Designing a small binder for PTS glucose transporter subunit IIA

How do you cover a greasy surface that has charges mixed into it? This site on Brachybacterium PTS glucose transporter subunit IIA sets valines, leucines and prolines among aspartates and histidines. A binder has to bury the nonpolar groups without stranding the polar ones away from water.

The target sequence: MFGFGRKKTGAAAPAADAARIDSPARGRILPLAEVPDPVFSGGLVGPGFAVDLEEGEVRAPVAGTVVMIPDTLHAVGIRAAGGAEVLVHVGVDSVTLKGEGFTARCAVGDRVEAGQVLIELDLGLLRERIPSTITPVVVSNADGYEVEGPMLEAPGGRGVLLVRPR

The starting 87-residue minibinder: MPVVLEIPLERDGEDKKMVFIFVKEGERIYALIMSNNPKLASLWLSGTIEDLDAVKEEYVEKARELGDEEAAEIIERAFEEAKRRLQ

Predicted structure:
């Protein structure tokens, strides 16, 4: 439904281009339906999962190119090699912090590896200032892809989603 | 019922658009603005219908400070349509 890079449709690359989407942070992995924000929990941005954060590091859920970081630093979008775009949105109402408590460790245009730290955050501050640190992770351009998961019990938070071209 | 508006920019291309999502639950409105321009992308996530005017004005002003009158007009239209449908 949404995408800020080129939409991938039609004769997709072979299945070897499947993208594994990992949890971006330490914490309990939740169904998207449990996010206390109906924009995400209603699936309006796309399919995915959420993480109830336990630490202040947000890591790349997939290798790719950074395609979006709002000036308020509370979210990051990554385009994987197969063209799927993954949005990590830190917390609920976190835009209201106006960047306070967030430090970017990447910039738009950077190539990143899975597990690379993208955003450091002051989790204590967030817990005091916003209603939830539950962090949705969604495929924002899912129309051209088959999204398998979420695997809520994925060992080490690896492979929570698998994303394949249609 | 959610209001979902995908509004292309005249400059072309499917990666040249703004997306607005509004959901009302009780008195609270949740909104998301997605844009290729990082200064205009936001997940503003709660308020009342009366707060929509203030949020609209903030994002219209951001667009105008960037010199993007087309985005300013799109934001104006999206918020006015959302207000109409969410009453």
């Amino acid at each position: 439904m949404f995408g800020f890079g080129r939409k991938k449709t039609g004769a997709a690359a072979p299945a070897a281009d499947a993208a594994r989407i990992d949890s971006p942070a330490r914490g309990r992995i939740l169904p998207l339906a449990e996010v206390p924000d109906p924009v995400f929990s209603g699936g309006l941005v796309g399919p995915g999962f959420a993480v109830d954060l336990e630490e202040g590091e947000v890591r790349a859920p997939v290798a790719g190119t950074v395609v979006m970081i709002p000036d308020t630093l509370h979210a990051v979008g990554i385009r994987a090699a197969g063209g799927a775009e993954v949005l990590v949105h830190v917390g609920v109402d976190s835009v209201t912090l106006k960047g306070e408590g967030f430090t970017a460790r990447c910039a738009v245009g950077d190539r990143v590896e899975a597990g690379q730290v993208l955003i450091e955050l002051d989790l204590g501050l967030l817990r005091e200032r916003i209603p939830s640190t539950i962090t949705p992770v969604v495929v924002s351009n899912a129309d051209g892809y088959e999204v398998e998961g979420p695997m809520l019990e994925a060992p080490g938070g690896r492979g929570v989603l698998l994303v394949r071209p249609r | 019922m959610p209001v979902v508006l995908e509004i292309p920019l005249e400059r072309d291309g499917e990666d040249k658009k703004m997306v607005f999502i509004f959901v009302k639950e009780g008195e609270r409105i949740y909104a998301l603005i997605m844009s290729n321009n990082p200064k205009l992308a936001s997940l503003w996530l709660s308020g009342t219908i009366e707060d929509l005017d203030a949020v609209k004005e903030e994002y219209v002003e951001k667009a105008r400070e960037l010199g993007d009158e087309e985005a300013a007009e799109i934001i104006e239209r999206a918020f006015e349509e959302a207000k109409r449908r969410l009453q």

Every structure and every effect on binding described here comes from computer prediction, with nothing measured. Each design is made from the best so far, the incumbent, and compared with it. Mutations are always in the binder, and target residues are marked as such.

What do Glu25Arg, Met34Lys and Leu45Asp do together? They give a large predicted loss. Leu45, on strand 4, originally lies against target Asp37, Val92 and Asp93, so an aspartate there may be repelled. No reliable pose emerges to check that.

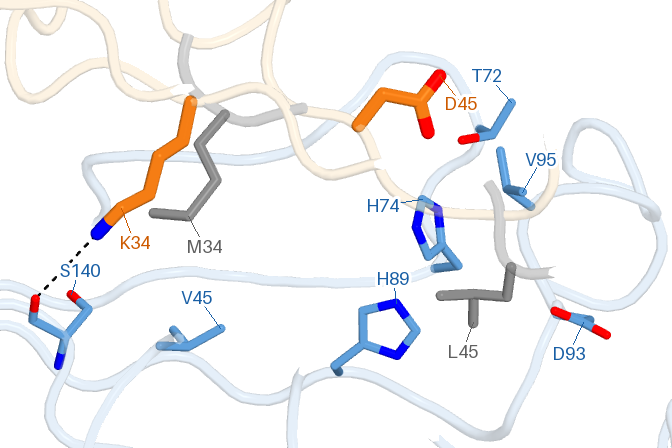
Met34Lys and Leu45Asp near target Val45, His89 and Asp93, with old side chains gray, new ones orange and target residues blue. Here and below, any dashes link polar atoms that lie close in one sampled model; some don't hold up in repeat predictions, and the text doesn't count them.

How about Lys17Tyr with Met34Ile? The pair is computed to be unfavorable. Position 17 makes no lasting contact either way, and Ile34 grazes target Val45 as methionine does but misses Ser140. So small a change hardly explains the result.

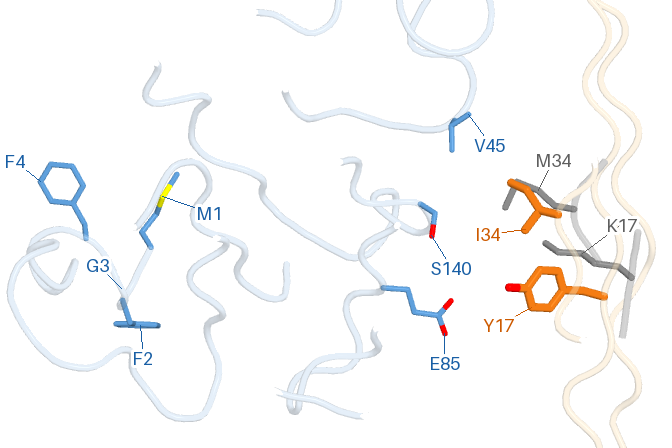
Met34Ile and Lys17Tyr, with target residues including Val45 and Ser140.

What follows from Glu14Trp, Val23Leu and Ser46Arg? A predicted loss. Trp14 finds target Val67, Leu23 adds target Leu44, and Arg46 forms a salt bridge with target Asp93. But the binder shifts and its Leu32 leaves target Val39, so the new contacts may cost it overall fit.

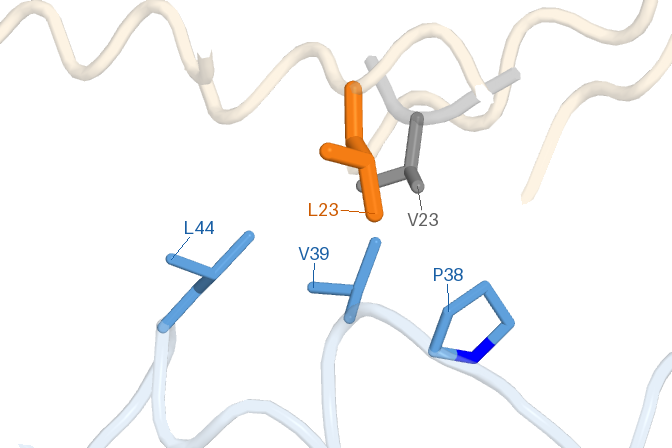
Val23Leu beside target Pro38, Val39 and Leu44.

Where do Glu6Trp, Asn36Ile and Leu45Tyr lead? They are computed to be strongly unfavorable, with no dependable pose. Only Leu45 starts with steady target contacts, and a tyrosine ring may crowd its spot, though the other mutations could also be responsible.

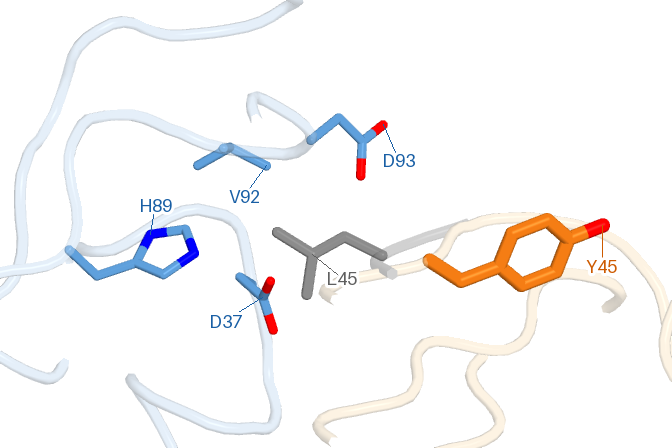
Leu45Tyr laid onto the earlier pose, near target Asp37, Val92 and Asp93.

What happens with Gly47Met and Thr48Ile on strand 4? This is a predicted gain, and the design becomes the incumbent. Both positions previously lack steady contacts. Now Met47 rests on target Val95 and Thr96, while Ile48 packs against target Asp93 and hydrogen bonds to it through the backbone.

The pose moves too. Binder Lys39 gives up its salt bridge to target Asp71, and binder Trp44 settles onto target Met68, Pro70 and Leu87. Burying that ring plausibly outweighs the lost charge pair, though neither mutation can be credited alone. In this pose, binder Ser46 hydrogen bonds to target His74 and His89.

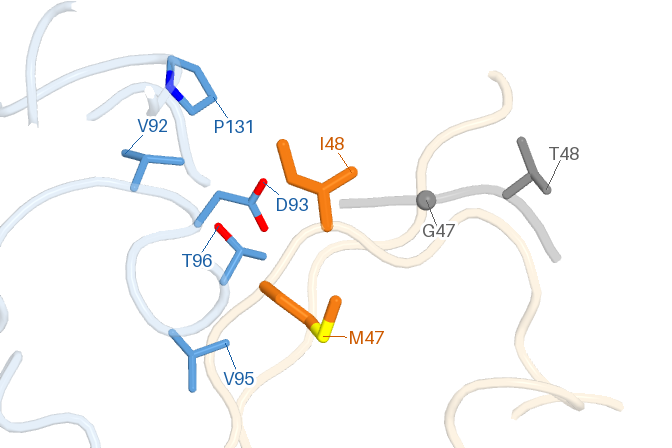
Gly47Met and Thr48Ile near target Asp93, Val95 and Thr96, with the old binder laid onto the new pose.

How do Ile21Trp, Ala31Phe and Met47Lys fare? The result is a predicted loss. Trp21, on strand 2, keeps target Val39 and Leu44, adds Val45 and hydrogen bonds to the backbone of Leu44. Phe31 stays peripheral, Lys47 only skims target Asp93 and Val95, and binder Ser46 loses both histidine bonds. The cause is hard to assign.

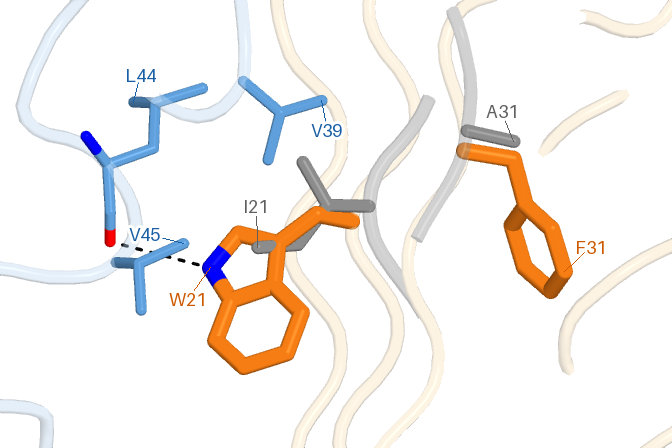
Ile21Trp and Ala31Phe with target Val39, Leu44 and Val45.

What about Ala31Lys and Leu32Ile, neighbors on strand 3? A large predicted loss follows, and the pose becomes uncertain. Ala31 grazes target Val39 and Leu32 packs against it, so a new charge or altered branching might disturb this nonpolar contact, or the fold itself.

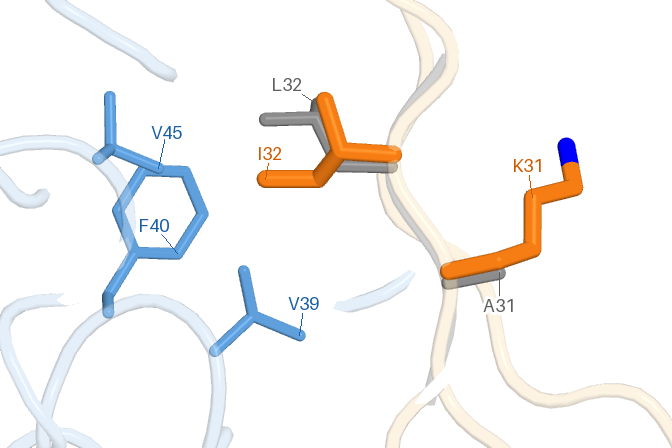
Leu32Ile and Ala31Lys near target Val39, Phe40 and Val45.

And Ile21Trp paired with Met34Gln? This is computed to be unfavorable. Trp21 makes the same extra contacts as before, Gln34 trades a light touch on target Val45 for others on Met68 and Leu87, and binder Ser46 loses target His74. Tryptophan may be too bulky here, but it is never tested alone.

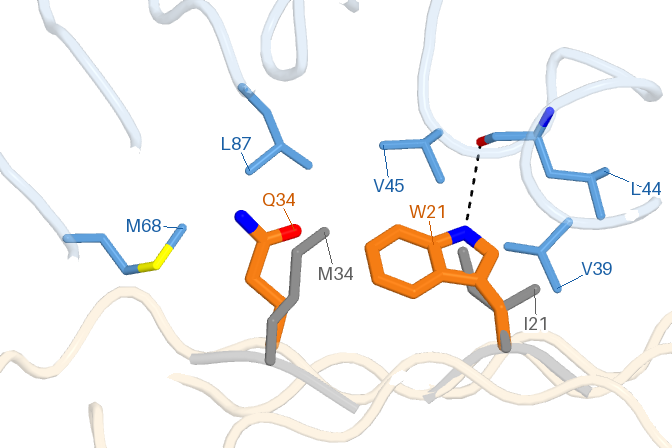
Ile21Trp and Met34Gln with target Val39, Leu44, Val45, Met68 and Leu87.

What do Pro2Glu and Met47Phe change? Predicted binding is about level, so the incumbent stays. Glu2 touches target Leu44 just as proline does, and Phe47 keeps target Val95 while dropping Thr96. Neither position seems very particular.

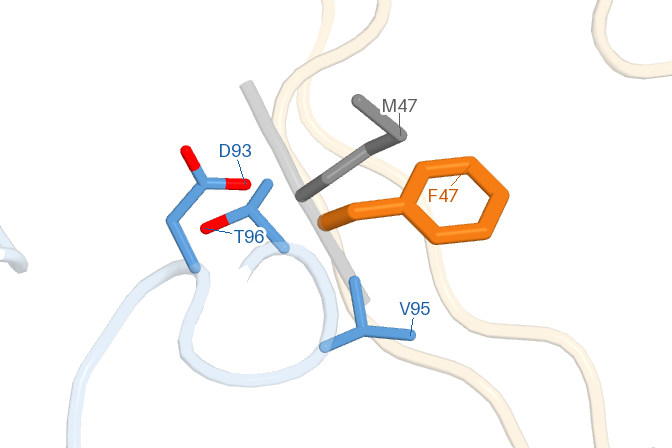
Met47Phe beside target Asp93, Val95 and Thr96.

What comes of Glu25Ile with Leu32Ala? The computed effect is roughly neutral. Ile25 sits on target Pro38 like the glutamate, suggesting that this contact needs no charge. Ala32 scarcely reaches target Val39, but fresh packing, including binder Met34 on target Val45, may compensate. Binder Ser46 loses both histidine bonds, so they appear dispensable.

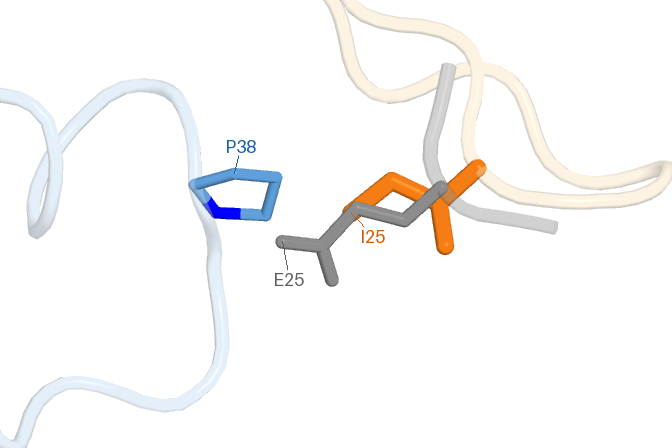
Glu25Ile next to target Pro38.

How do Tyr30Met and Ser46Leu compare? They are computed to be strongly unfavorable. Met30 keeps target Asp37 but swaps Pro38 for Val39, which binder Leu32 loses. Leu46 packs against target Val39, Phe40 and His89. Since the serine's bonds can go without penalty, the trouble may be bulk beside the histidines, or the missing tyrosine ring.

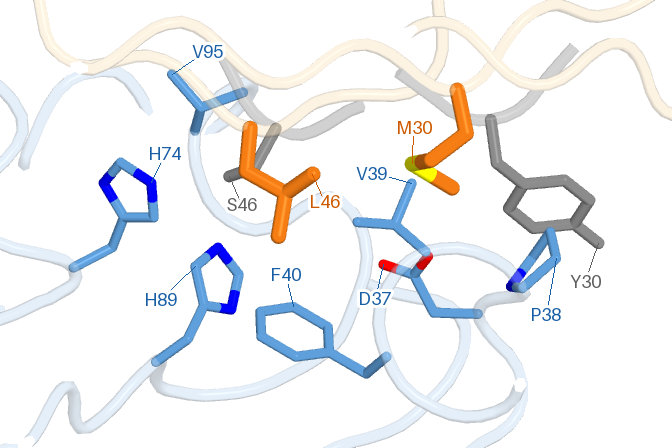
Ser46Leu and Tyr30Met with target Asp37, Pro38, Val39, Phe40, His74 and His89.

What is the effect of Ile21Leu and Ala31Ser? There is little predicted change. Leu21 retains target Val39 and Leu44 and adds Val45, while Ser31 remains marginal. Similar-sized replacements seem tolerated, even though binder Ser46 again loses its histidine bonds.

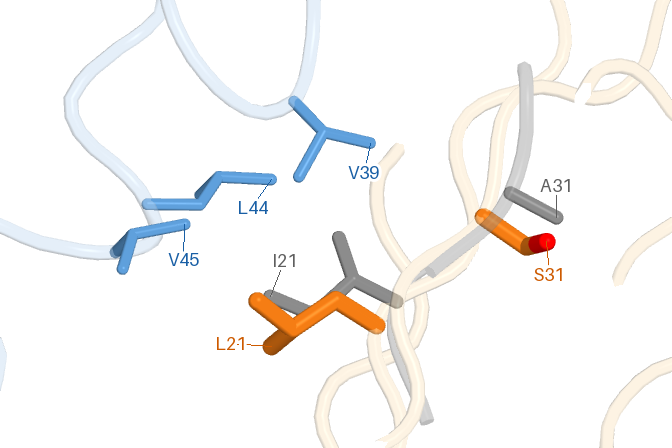
Ile21Leu and Ala31Ser near target Val39, Leu44 and Val45.

What about Val4Trp on strand 1 and Tyr59Phe in the helix? Together they bring a predicted loss. Trp4 packs on target Leu44, which valine only brushes, and position 59 stays off the interface. Binder Ser46 loses target His74, but the contacts offer no clear explanation.

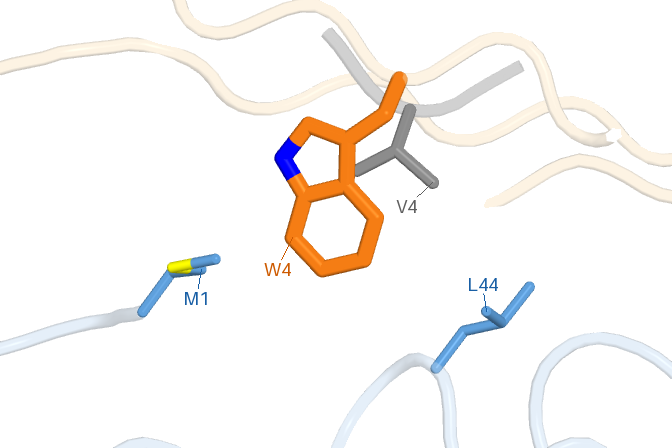
Val4Trp with target Met1 and Leu44.

How does Tyr59Phe do alongside Tyr30Ser and Leu45Ile? The combination is computed to be unfavorable. Ile45 sits more firmly on target Val95 than leucine does, while Ser30 keeps target Pro38 but loses Asp37. Tyrosine's broad ring may cover the proline better, although the other mutations cloud that reading.

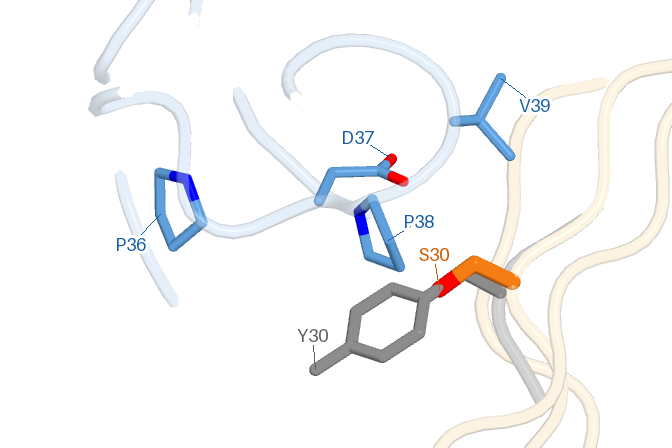
Tyr30Ser near target Pro36, Asp37, Pro38 and Val39.

What if Leu45Ile comes with Val23Tyr? That is a predicted loss. Ile45 only grazes target Val95, and Tyr23 holds target Pro38 but lets go of Val39. Binder Glu25 also loses target Pro38, and binder Trp44 loses target Pro70. As with leucine earlier, a larger residue at 23 may unsettle the fit.

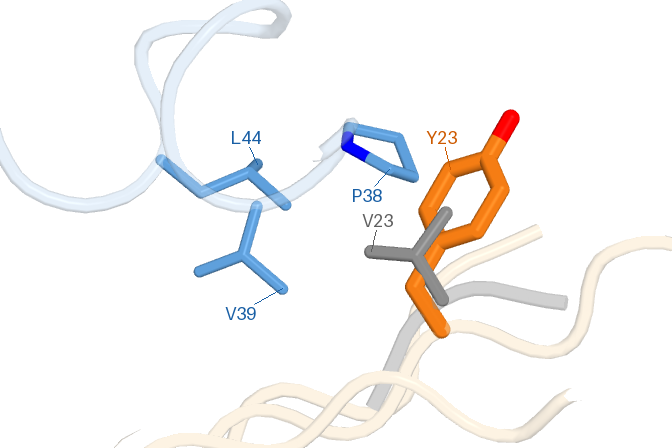
Val23Tyr beside target Pro38, Val39 and Leu44.

What do Ser35Thr, Ser42Gly and Met47Gly do? They deliver a large predicted gain and a new incumbent. Thr35 brushes target Met68 as serine does, and binder Asn36 now packs there. In the loop, Ser42's packing on target Asp71 gives way to a backbone hydrogen bond from Gly42. Glycine's flexibility may let the loop turn toward that aspartate, though no design isolates it.

Gly47 surrenders target Val95 and Thr96, so methionine's packing is apparently not essential. Binder Tyr30 leaves target Asp37, and binder Ser46 keeps its bond to target His89 but not His74.

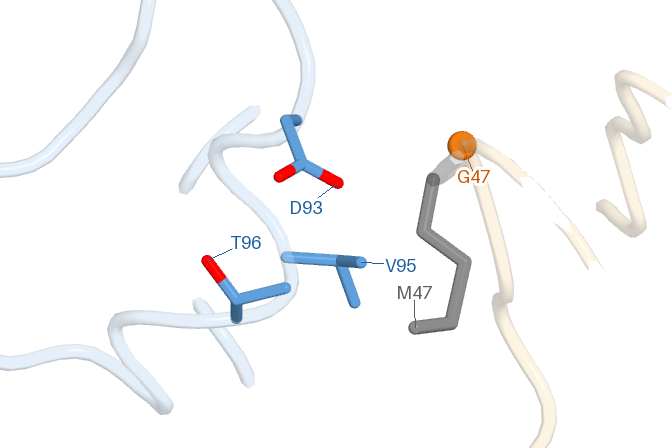
Met47Gly near target Asp93, Val95 and Thr96.

What happens with Ala31Pro, Asn36Leu and Ala41Val? The computed outcome is a large loss, without a trustworthy pose. In the incumbent, Ala41 nestles against target Pro70 and Asp71 and shares a backbone hydrogen bond with the latter, so valine may not fit. Proline could also disrupt strand 3, and Leu36 changes the residue resting on target Met68.

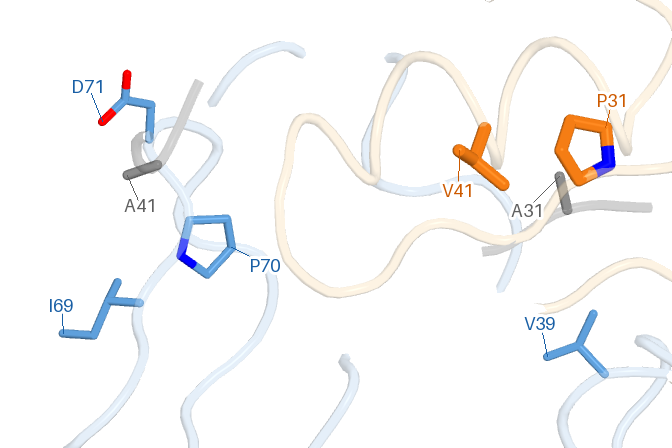
Ala41Val and Ala31Pro laid onto the earlier pose, with target Val39, Ile69, Pro70 and Asp71.

The best design overall carries Ser35Thr, Ser42Gly and Thr48Ile, with position 47 back at glycine. Its modelled interface is confident, and it shows a large predicted gain over the start.

Its sequence: MPVVLEIPLERDGEDKKMVFIFVKEGERIYALIMTNNPKLAGLWLSGIIEDLDAVKEEYVEKARELGDEEAAEIIERAFEEAKRRLQ

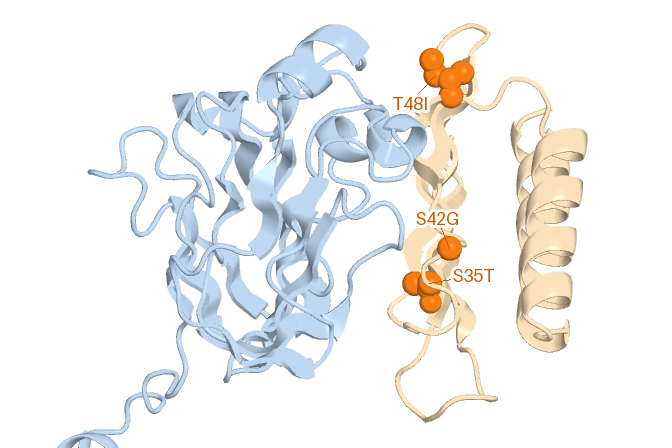
The final complex, with the target pale blue, the binder pale orange and side chains that differ from the start as orange spheres.

So what does this target want? The predictions favor nonpolar cover for target Pro38, Val39, Leu44 and Val45, supplied by isoleucine or leucine at binder position 21, valine at 23 and tyrosine at 30, with help from the more tolerant 2, 25 and 32. They also favor a large ring, binder Trp44, against target Met68, Pro70, His74, Ala75 and Leu87, with binder Asn36 on target Met68 and binder Pro38 on target Val108.

At the polar spots, the predictions favor small residues: binder Ala41 and Gly42 offer backbone bonds to target Asp71, and binder Ser46 bonds to target His89. Added bulk at binder positions 21, 23, 41 and 46, lysine or proline at 31, and aspartate or tyrosine at 45 all appear in predicted losses. Each comes with other mutations, so these are tentative warnings, but together they suggest that a close fit matters more here than a bigger side chain.